Reshaping a minibinder against a DUF6036 protein

The target was a DUF6036 domain-containing protein from Thermoleophilia, possibly a single domain of it. Its site combined exposed strands with neighbouring loops and helices, and the binder was a miniprotein of 68 residues.

Target sequence: MNDFASALRDLNDAQIRYVIVGGLAVIRHGAVRATKDIDAAVAMDAENLSRLDALVGRWAATNPDGTPLRTKELPAGGVLALRTRHCLVDILSAQLLPAPFDDVLARSDVKRIDGVKAPICSFADLVAMKRATGRGSDELDLERLSEAHGGLPGDPP

Starting binder: SILGRRFKNREEAKAFLYRYFGEEAEEEGDDEEARFRTKQTLLEVLRKERGMLSEEDVKKIKLRFILR

Backbone model:
């Protein structure tokens, strides 16, 4: 189930401060691949987390023990991996970004994903995140991105 | 211990996690439920094993296996 448009619309309607990273960002920067979830890094201020908590509740997300999942369970450097009625959504603490959230957001580009506007992290920030993970599937994404952009930030032309 | 295993040092634990979750990711294919459950298992392991892994290693593992 991959209703990215509805999930992004929900994020926007709830006024969540976020930036798209991961597979959707890779695709939006020109790599040819599929992705199965939305990865959103979020600002960690109390107001944003309160708005996110309300949205997560409406998505009917729960902890493994059946209790309602809450954003106060998103510690610094943490991730909430959610199964929503629209699609899989990973909410990442902004501490996982390569720079402060406001700087990553300021560098981001607003693009349409299935008709819905969303801030997509910059190419440089995406590459920095992929390089930080080491080898494996991230190397394939880096190769695809390099082909699409004619190189990577920091590499010779 | 991690997934019922004990390790001599931080590097052994790290190597095991990269192998284990790499194999889980390959086995998922298009199985959305398996993908979700693997992510839940990873996050639980990283929460329980904070003392065995450095904060930087935990960050790298999260980025590798959540954002794939």
């Amino acid at each position: 189930m991959n209703d990215f448009a509805s999930a992004l619309r929900d994020l926007n309607d709830a006024q969540i401060r976020y930036v798209i990273v991961g597979g959707l960002a890779v695709i939006r920067h020109g790599a040819v691949r599929a992705t199965k979830d939305i990865d959103a890094a979020v600002a960690m201020d109390a107001e944003n987390l309160s708005r996110l908590d309300a949205l997560v509740g409406r998505w009917a997300a729960t902890n493994p023990d059946g209790t309602p999942l809450r954003t106060k369970e998103l510690p610094a450097g943490g991730v909430l991996a959610l199964r929503t009625r629209h699609c899989l959504v990973d909410i990442l603490s902004a501490q996982l970004l390569p720079a402060p959230f406001d700087d990553v957001l300021a560098r981001s580009d607003v693009k349409r994903i299935d008709g819905v506007k969303a801030p997509i992290c910059s190419f440089a920030d995406l590459v920095a995140m992929k390089r930080a993970t080491g080898r494996g599937s991230d190397e394939l994404d880096l190769e695809r991105l390099s082909e699409a952009h004619g190189g990577l930030p920091g590499d010779p032309p | 211990s991690i997934l019922g295993r004990r390790f001599k040092n931080r590097e052994e634990a790290k190597a095991f996690l990269y192998r284990y979750f790499g194999e889980e990711a390959e086995e998922e294919g298009d199985d959305e439920e398996a993908r979700f459950r693997t992510k839940q298992t990873l996050l639980e392991v990283l929460r329980k094993e904070r003392g065995m892994l450095s904060e930087e290693d935990v960050k790298k593992i999260k980025l590798r296996f959540i954002l794939r």

The target's strands presented Val79, Ala81, Arg83, Leu88 and Asp90, flanked by a loop carrying Lys36 and Asp37 and a helical region around Leu96 and Thr133. The binder met this surface with its second and third helices. Every structure and every verdict on binding here was computed, and none was measured. Each round changed binder residues in the running best, initially the starting design.

The first round, Phe36→Asp + Leu67→Tyr, was expected to hurt badly. The binder's Phe36, in the second helix, had rested on the target's Leu82, Arg83 and Leu88, while its Leu67, in the third, had nestled against the target's Val21, Gly22, Asp39 and Leu92. No reliable pose remained. Charge on a greasy patch or crowding by tyrosine could have been responsible.

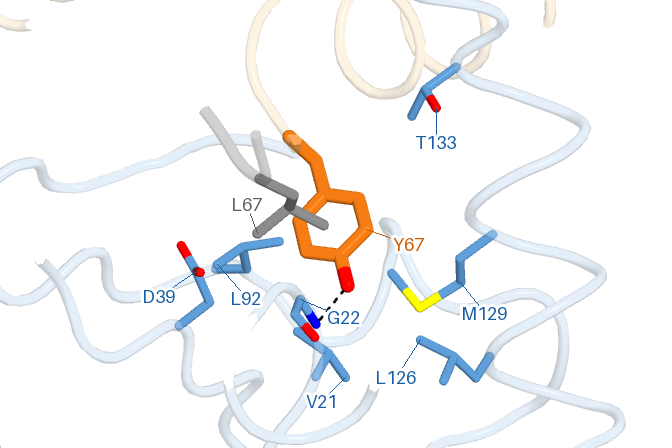
Leu67→Tyr near the target's Val21, Gly22, Asp39 and Leu92, with the old side chain gray, the new one orange and target residues blue. Throughout, dashed lines are the polar contacts of just the one model drawn; the text follows the consensus of the predictions, so the two can differ.

Next came Tyr18→Ser + Gln40→Val, also predicted to hurt severely. The binder's Tyr18, in the first helix, had only grazed the target's Thr133, but its Gln40, in the second, had hydrogen-bonded to the backbone of the target's Ala81. Valine's side chain cannot make that bond, which may be why the complex became uncertain.

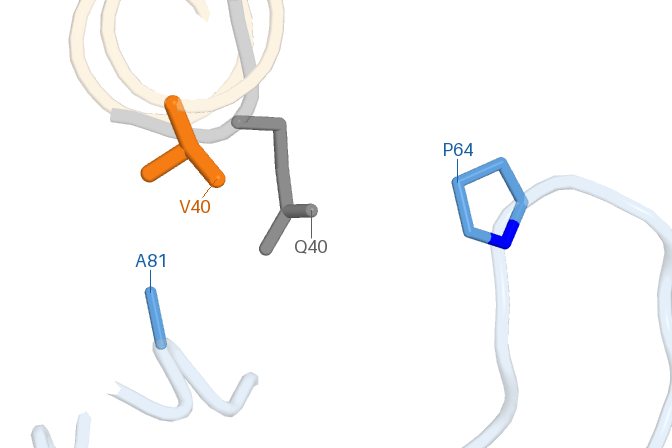
Gln40→Val laid onto the earlier pose, beside the target's Pro64 and Ala81.

With Arg37→Tyr + Gln40→Asn, the expected harm was again large, and the binder could not be placed with confidence. Its Arg37, in the second helix, had no lasting target contact. Asparagine kept glutamine's amide on a shorter arm, so the contacts gave no clear explanation.

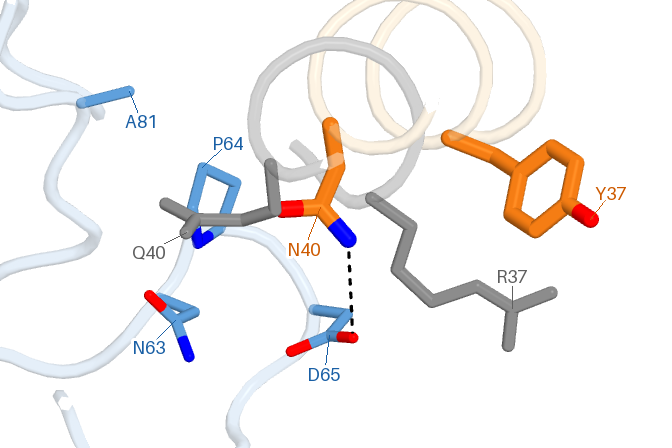
Gln40→Asn and Arg37→Tyr near the target's Asn63, Pro64, Asp65 and Ala81.

Lys39→Ile + Arg50→Trp was expected to do serious damage. The binder's Lys39 had reached from the second helix to form salt bridges with the target's Asp37 and Asp90, whereas its loop residue Arg50 had no steady partner. Leaving those acids facing a hydrocarbon plausibly explained the lack of a dependable pose.

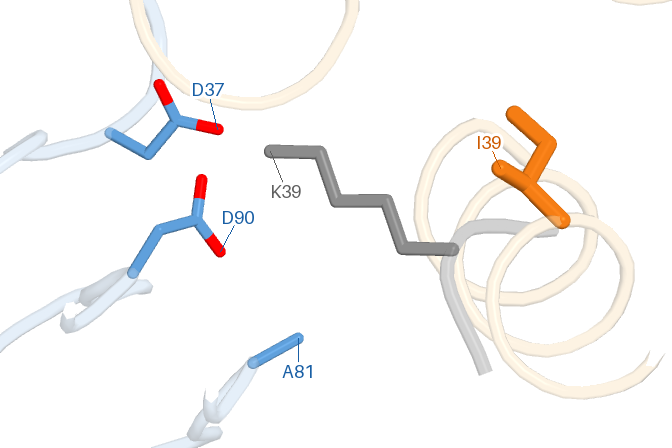
Lys39→Ile laid onto the earlier pose, with the target's Asp37, Ala81 and Asp90.

In round five, Phe36→Gly + Leu43→Glu was predicted to hurt greatly, leaving no trustworthy complex. Glycine removed the ring covering the target's Leu88 and tends to loosen helices. Farther along the same helix, glutamate put a charge where leucine had touched the target's Val79. Both sacrificed nonpolar packing.

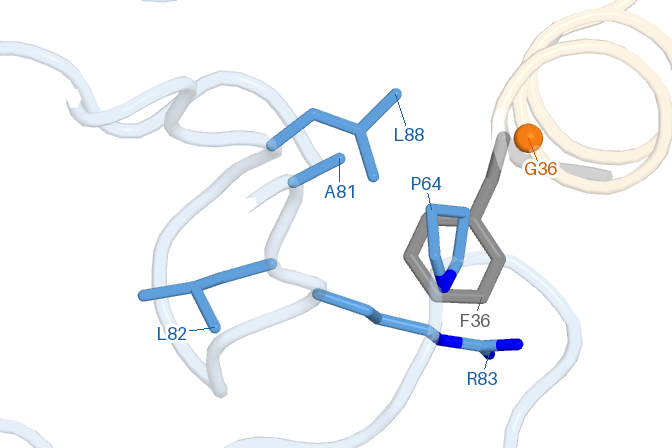
Phe36→Gly near the target's Leu82, Arg83 and Leu88.

A heavy penalty was also expected from Glu33→Thr + Leu63→Ile. The binder's Glu33, in the second helix, had paired with the target's Arg83, and its Leu63, in the third, had brushed the target's Leu96 and Met129. The pose became unreliable, perhaps because threonine lacks the charge or because branching near the backbone suits helices poorly.

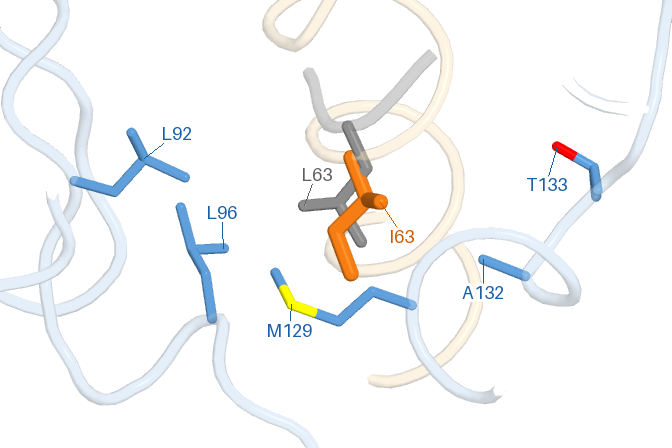
Leu63→Ile among the target's Leu92, Leu96, Met129, Ala132 and Thr133.

Glu33→Tyr + Arg64→Trp was expected to hurt, though less drastically. Tyrosine gave up the salt bridge to the target's Arg83. In the third helix, tryptophan lay against the target's Thr133 and Arg135 but lost arginine's hydrogen bond to the Arg135 backbone. The binder's Gln40 gained contacts with the target's Asn63 and Asp65, while packing against the target's Lys36 and Leu88 thinned, suggesting a looser hold near the start of the second helix.

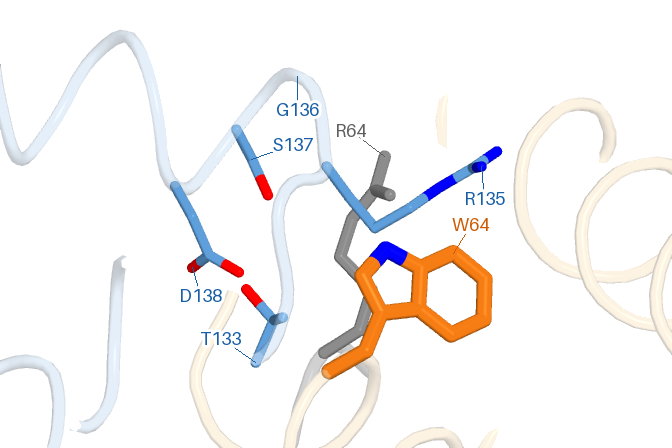
Arg64→Trp beside the target's Thr133, Arg135 and Ser137.

For Gln40→Leu + Leu63→Asn, the prediction was a great deal of harm and no settled pose. Leucine could not supply the hydrogen bond to the target's Ala81, and asparagine brought a polar group toward the target's Leu96 and Met129. Either mismatch might have sufficed.

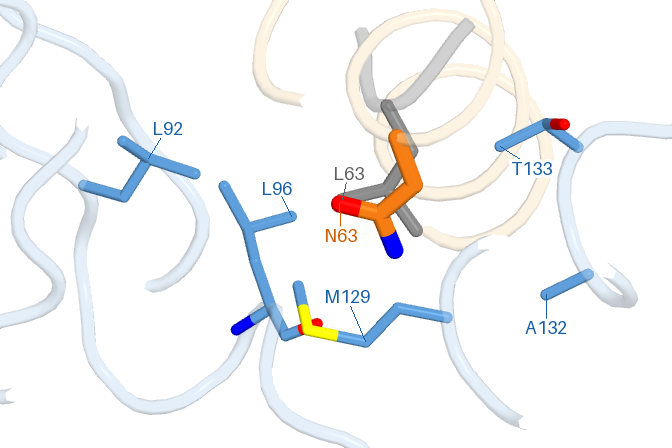
Leu63→Asn laid onto the earlier pose, near the target's Leu92, Leu96 and Met129.

Round nine tried Arg50→Ile + Ile66→Trp, which was expected to hurt markedly. The binder's Ile66, in the third helix, had fitted against the target's Val79 and Asp90. Tryptophan may have been too large there, although the loop change could also have contributed to losing a credible pose.

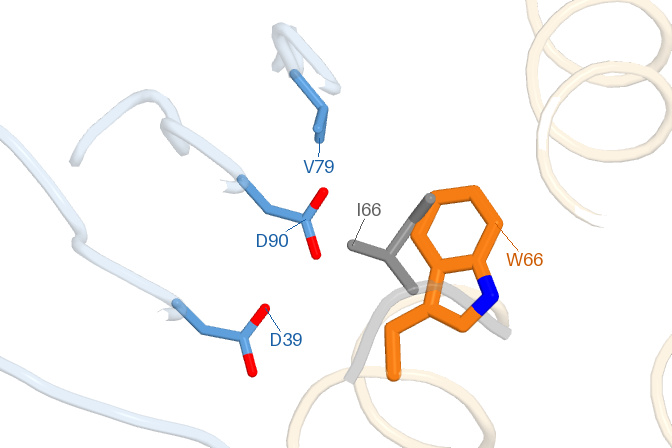
Ile66→Trp laid onto the earlier pose, with the target's Asp39, Val79 and Asp90.

Gly29→Gln + Ile66→His was likewise predicted to hurt badly, with the binder's placement left in doubt. Histidine offered the target's Val79 a polar ring instead of a compact hydrocarbon. The binder's Gly29 had no steady contact, but its loop may have needed glycine's flexibility.

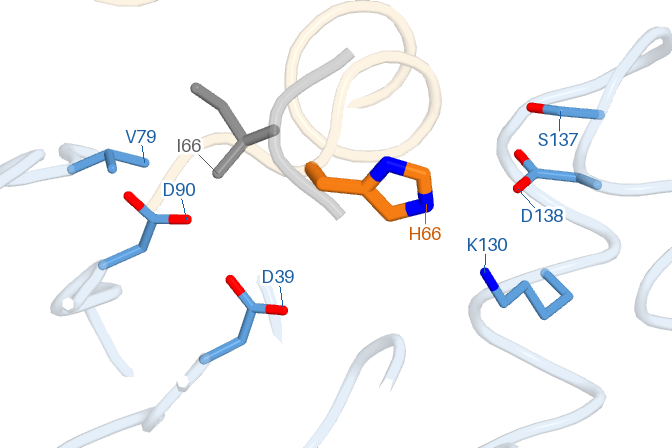
Ile66→His near the target's Asp39, Val79 and Asp90.

Lys59→Trp + Arg68→Asp was expected to hurt, more moderately. In the third helix, tryptophan kept lysine's contact with the target's Leu96, hydrogen-bonded to its backbone and reached the target's Ala132. At the binder's tail, where arginine had skimmed the target's Arg33, aspartate hydrogen-bonded to that residue and the target's Ser137, but sat near the target's Asp138. That repulsion, and lost packing on the target's Lys36 and Leu88, may have outweighed the gains.

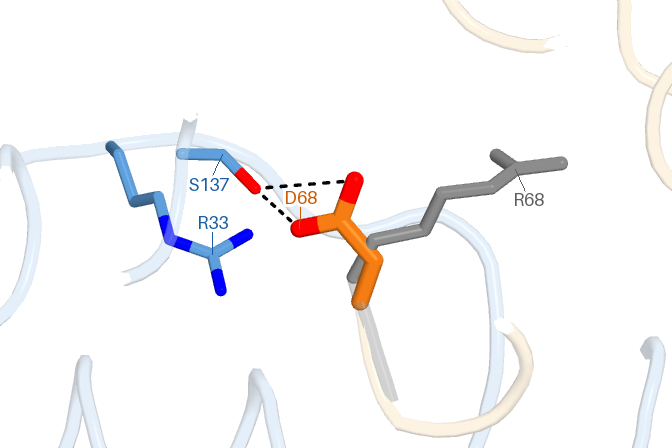
Arg68→Asp with the target's Arg33 and Ser137.

From Glu32→Lys + Glu33→Phe, a steep loss was expected. These neighbours in the binder's second helix had touched the target's Leu88 and paired with its Arg83, respectively. Removing both acids and adding a positive charge near the target's Lys36 and Arg83 probably explained why no convincing pose emerged.

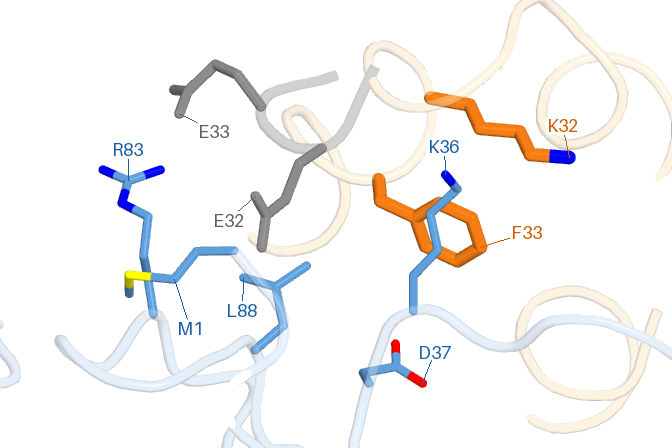
Glu32→Lys and Glu33→Phe laid onto the earlier pose, near the target's Lys36, Arg83 and Leu88.

Phe36→Trp + Arg64→Tyr was expected to help. Tryptophan kept the packing on the target's Arg83 and Leu88, traded Leu82 for Pro64 and hydrogen-bonded to the Ala81 backbone, something phenylalanine's ring cannot do. Tyrosine exchanged arginine's backbone bond for one to the target's Ser137 and lay against its Thr133, Arg135 and Ser137. The binder's Arg35, Lys62 and Leu63 also gained packing, though its Leu67 lost the target's Val21. Both rings seemed to pair a broad face with a useful polar group, but the credit could not be divided. This became the running best.

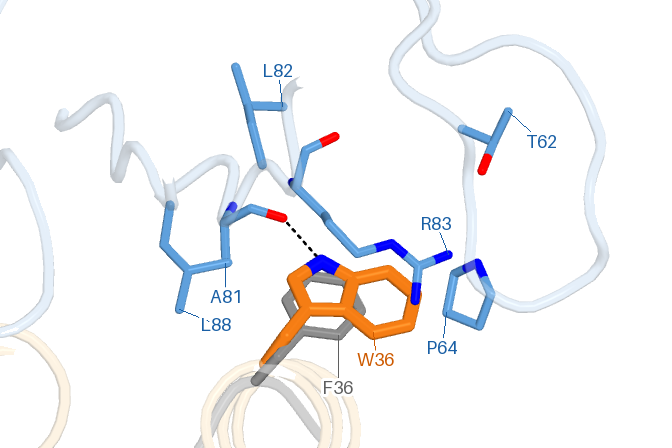
Phe36→Trp with the target's Pro64, Ala81, Arg83 and Leu88.

On that background, Glu33→Ala + Leu63→Gly was predicted to hurt severely. Alanine could not pair with the target's Arg83, and glycine removed the packing on its Leu96 while probably weakening the binder's third helix. The pose was no longer dependable.

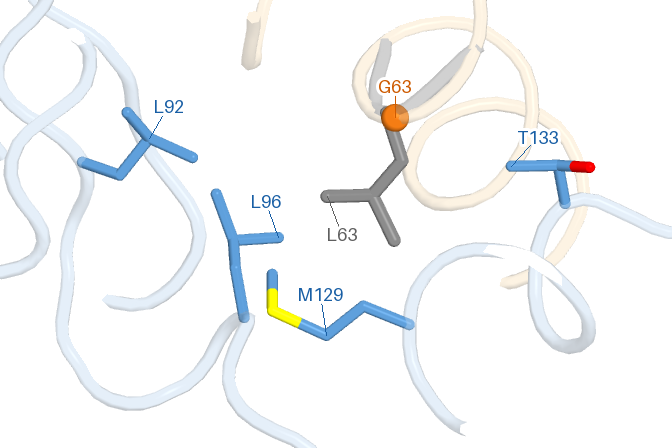
Leu63→Gly laid onto the earlier pose, near the target's Leu92, Leu96 and Met129.

Round fifteen, Glu24→Gln + Glu32→Ile, was expected to help. The binder's position 24, in the first helix, had no steady target contact either way. Isoleucine touched the target's Leu88 just as glutamate had, so the contacts alone did not explain the gain, though a hydrocarbon is a more natural neighbour for leucine. Both changes were carried into the running best.

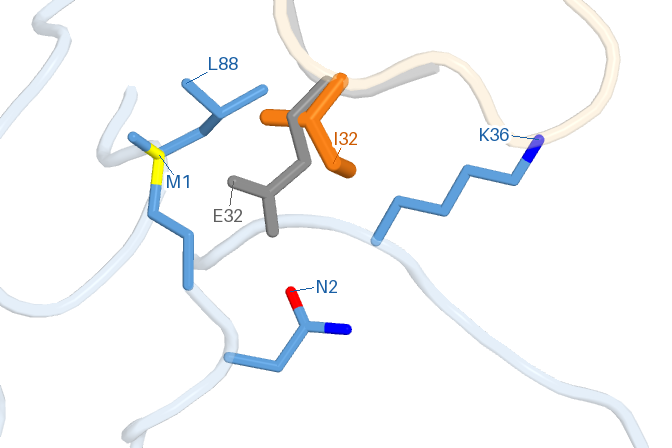
Glu32→Ile near the target's Met1, Asn2, Lys36 and Leu88.

Gly51→Pro + Lys62→Leu was expected to hurt substantially. The binder's Lys62, in the third helix, had touched the target's Val79 and hydrogen-bonded to the backbone of its Gly77, whereas leucine met its Leu96. The pose shifted, and the binder's Tyr18 and Tyr64 lost their packing on the target's Arg135. Proline made no steady target contact but may have distorted its loop.

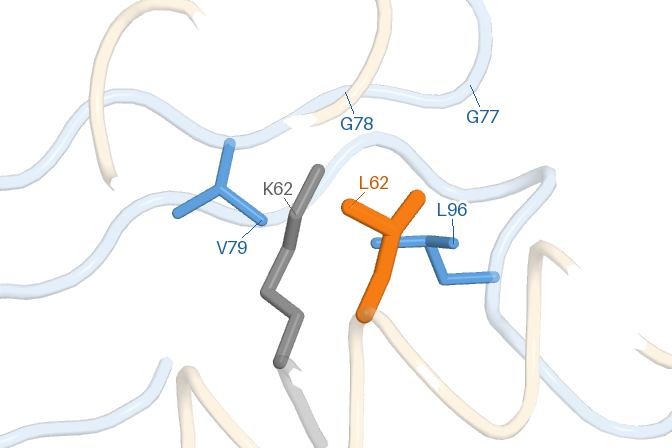
Lys62→Leu among the target's Gly77, Gly78, Val79 and Leu96.

Gln40→Asn + Lys62→Leu was expected to make little difference, and was not kept. Asparagine preserved the contact with the target's Pro64 and the bond to its Ala81, so the shorter amide could serve in this background. Leucine lost the bond to the target's Gly77 and touched its Val79 and Leu96, while the binder's Leu63 let go of Leu96. This made proline the likelier culprit in the previous round.

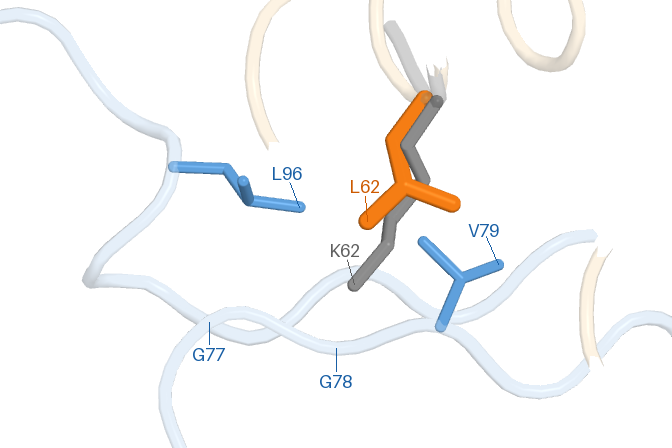
Lys62→Leu with the target's Gly77, Val79 and Leu96.

Neither help nor harm was expected from Ile61→Leu + Lys62→Leu. The binder's position 61, in the third helix, had no steady target contact before or after. Its Leu62 again took over the target's Leu96 from Leu63, apparently an even trade, and the running best stood.

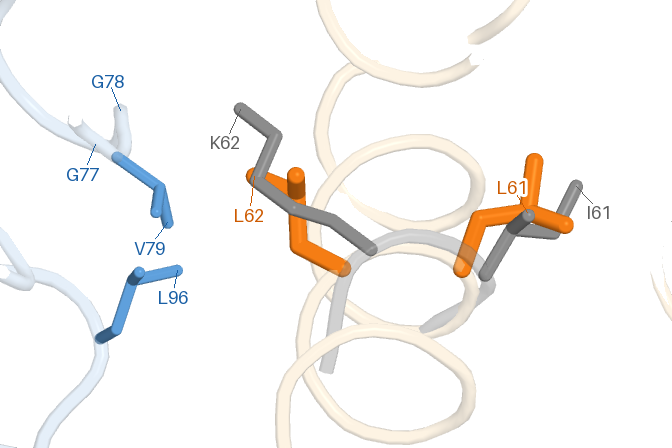
Lys62→Leu and Ile61→Leu, shown with the target's Gly77, Gly78, Val79 and Leu96.

The best design overall therefore carried Glu24→Gln + Glu32→Ile + Phe36→Trp + Arg64→Tyr. It was predicted to bind far better than the start, with a confidently modelled interface.

Final binder: SILGRRFKNREEAKAFLYRYFGEQAEEEGDDIEARWRTKQTLLEVLRKERGMLSEEDVKKIKLYFILR

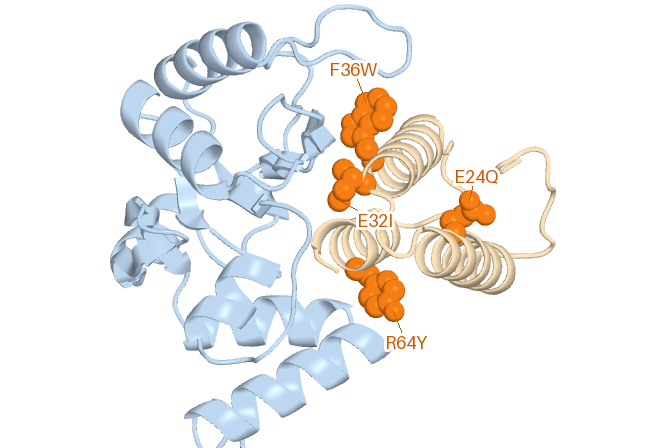
The whole final complex, with the target pale blue, the binder pale orange and side chains that differ from the start as orange spheres.

Changes always came in pairs, so lessons about single positions remained inferences. On the binder's second helix, the predictions favored tryptophan at 36 and isoleucine at 32 over the target's Leu88, an acid at 33 facing its Arg83, lysine at 39 between its Asp37 and Asp90, an amide at 40 for its Ala81 backbone, and leucine at 43 on its Val79. On the third helix, they favored tyrosine at 64 against the target's Thr133 and Arg135, and compact hydrocarbons at 63, 66 and 67, while 62 accepted lysine or leucine. They disfavored breaking the salt bridges, putting charge or glycine at the binder's 36, rings at 66 or 67, an acid near the target's Asp138, and proline in the binder's loop at 51.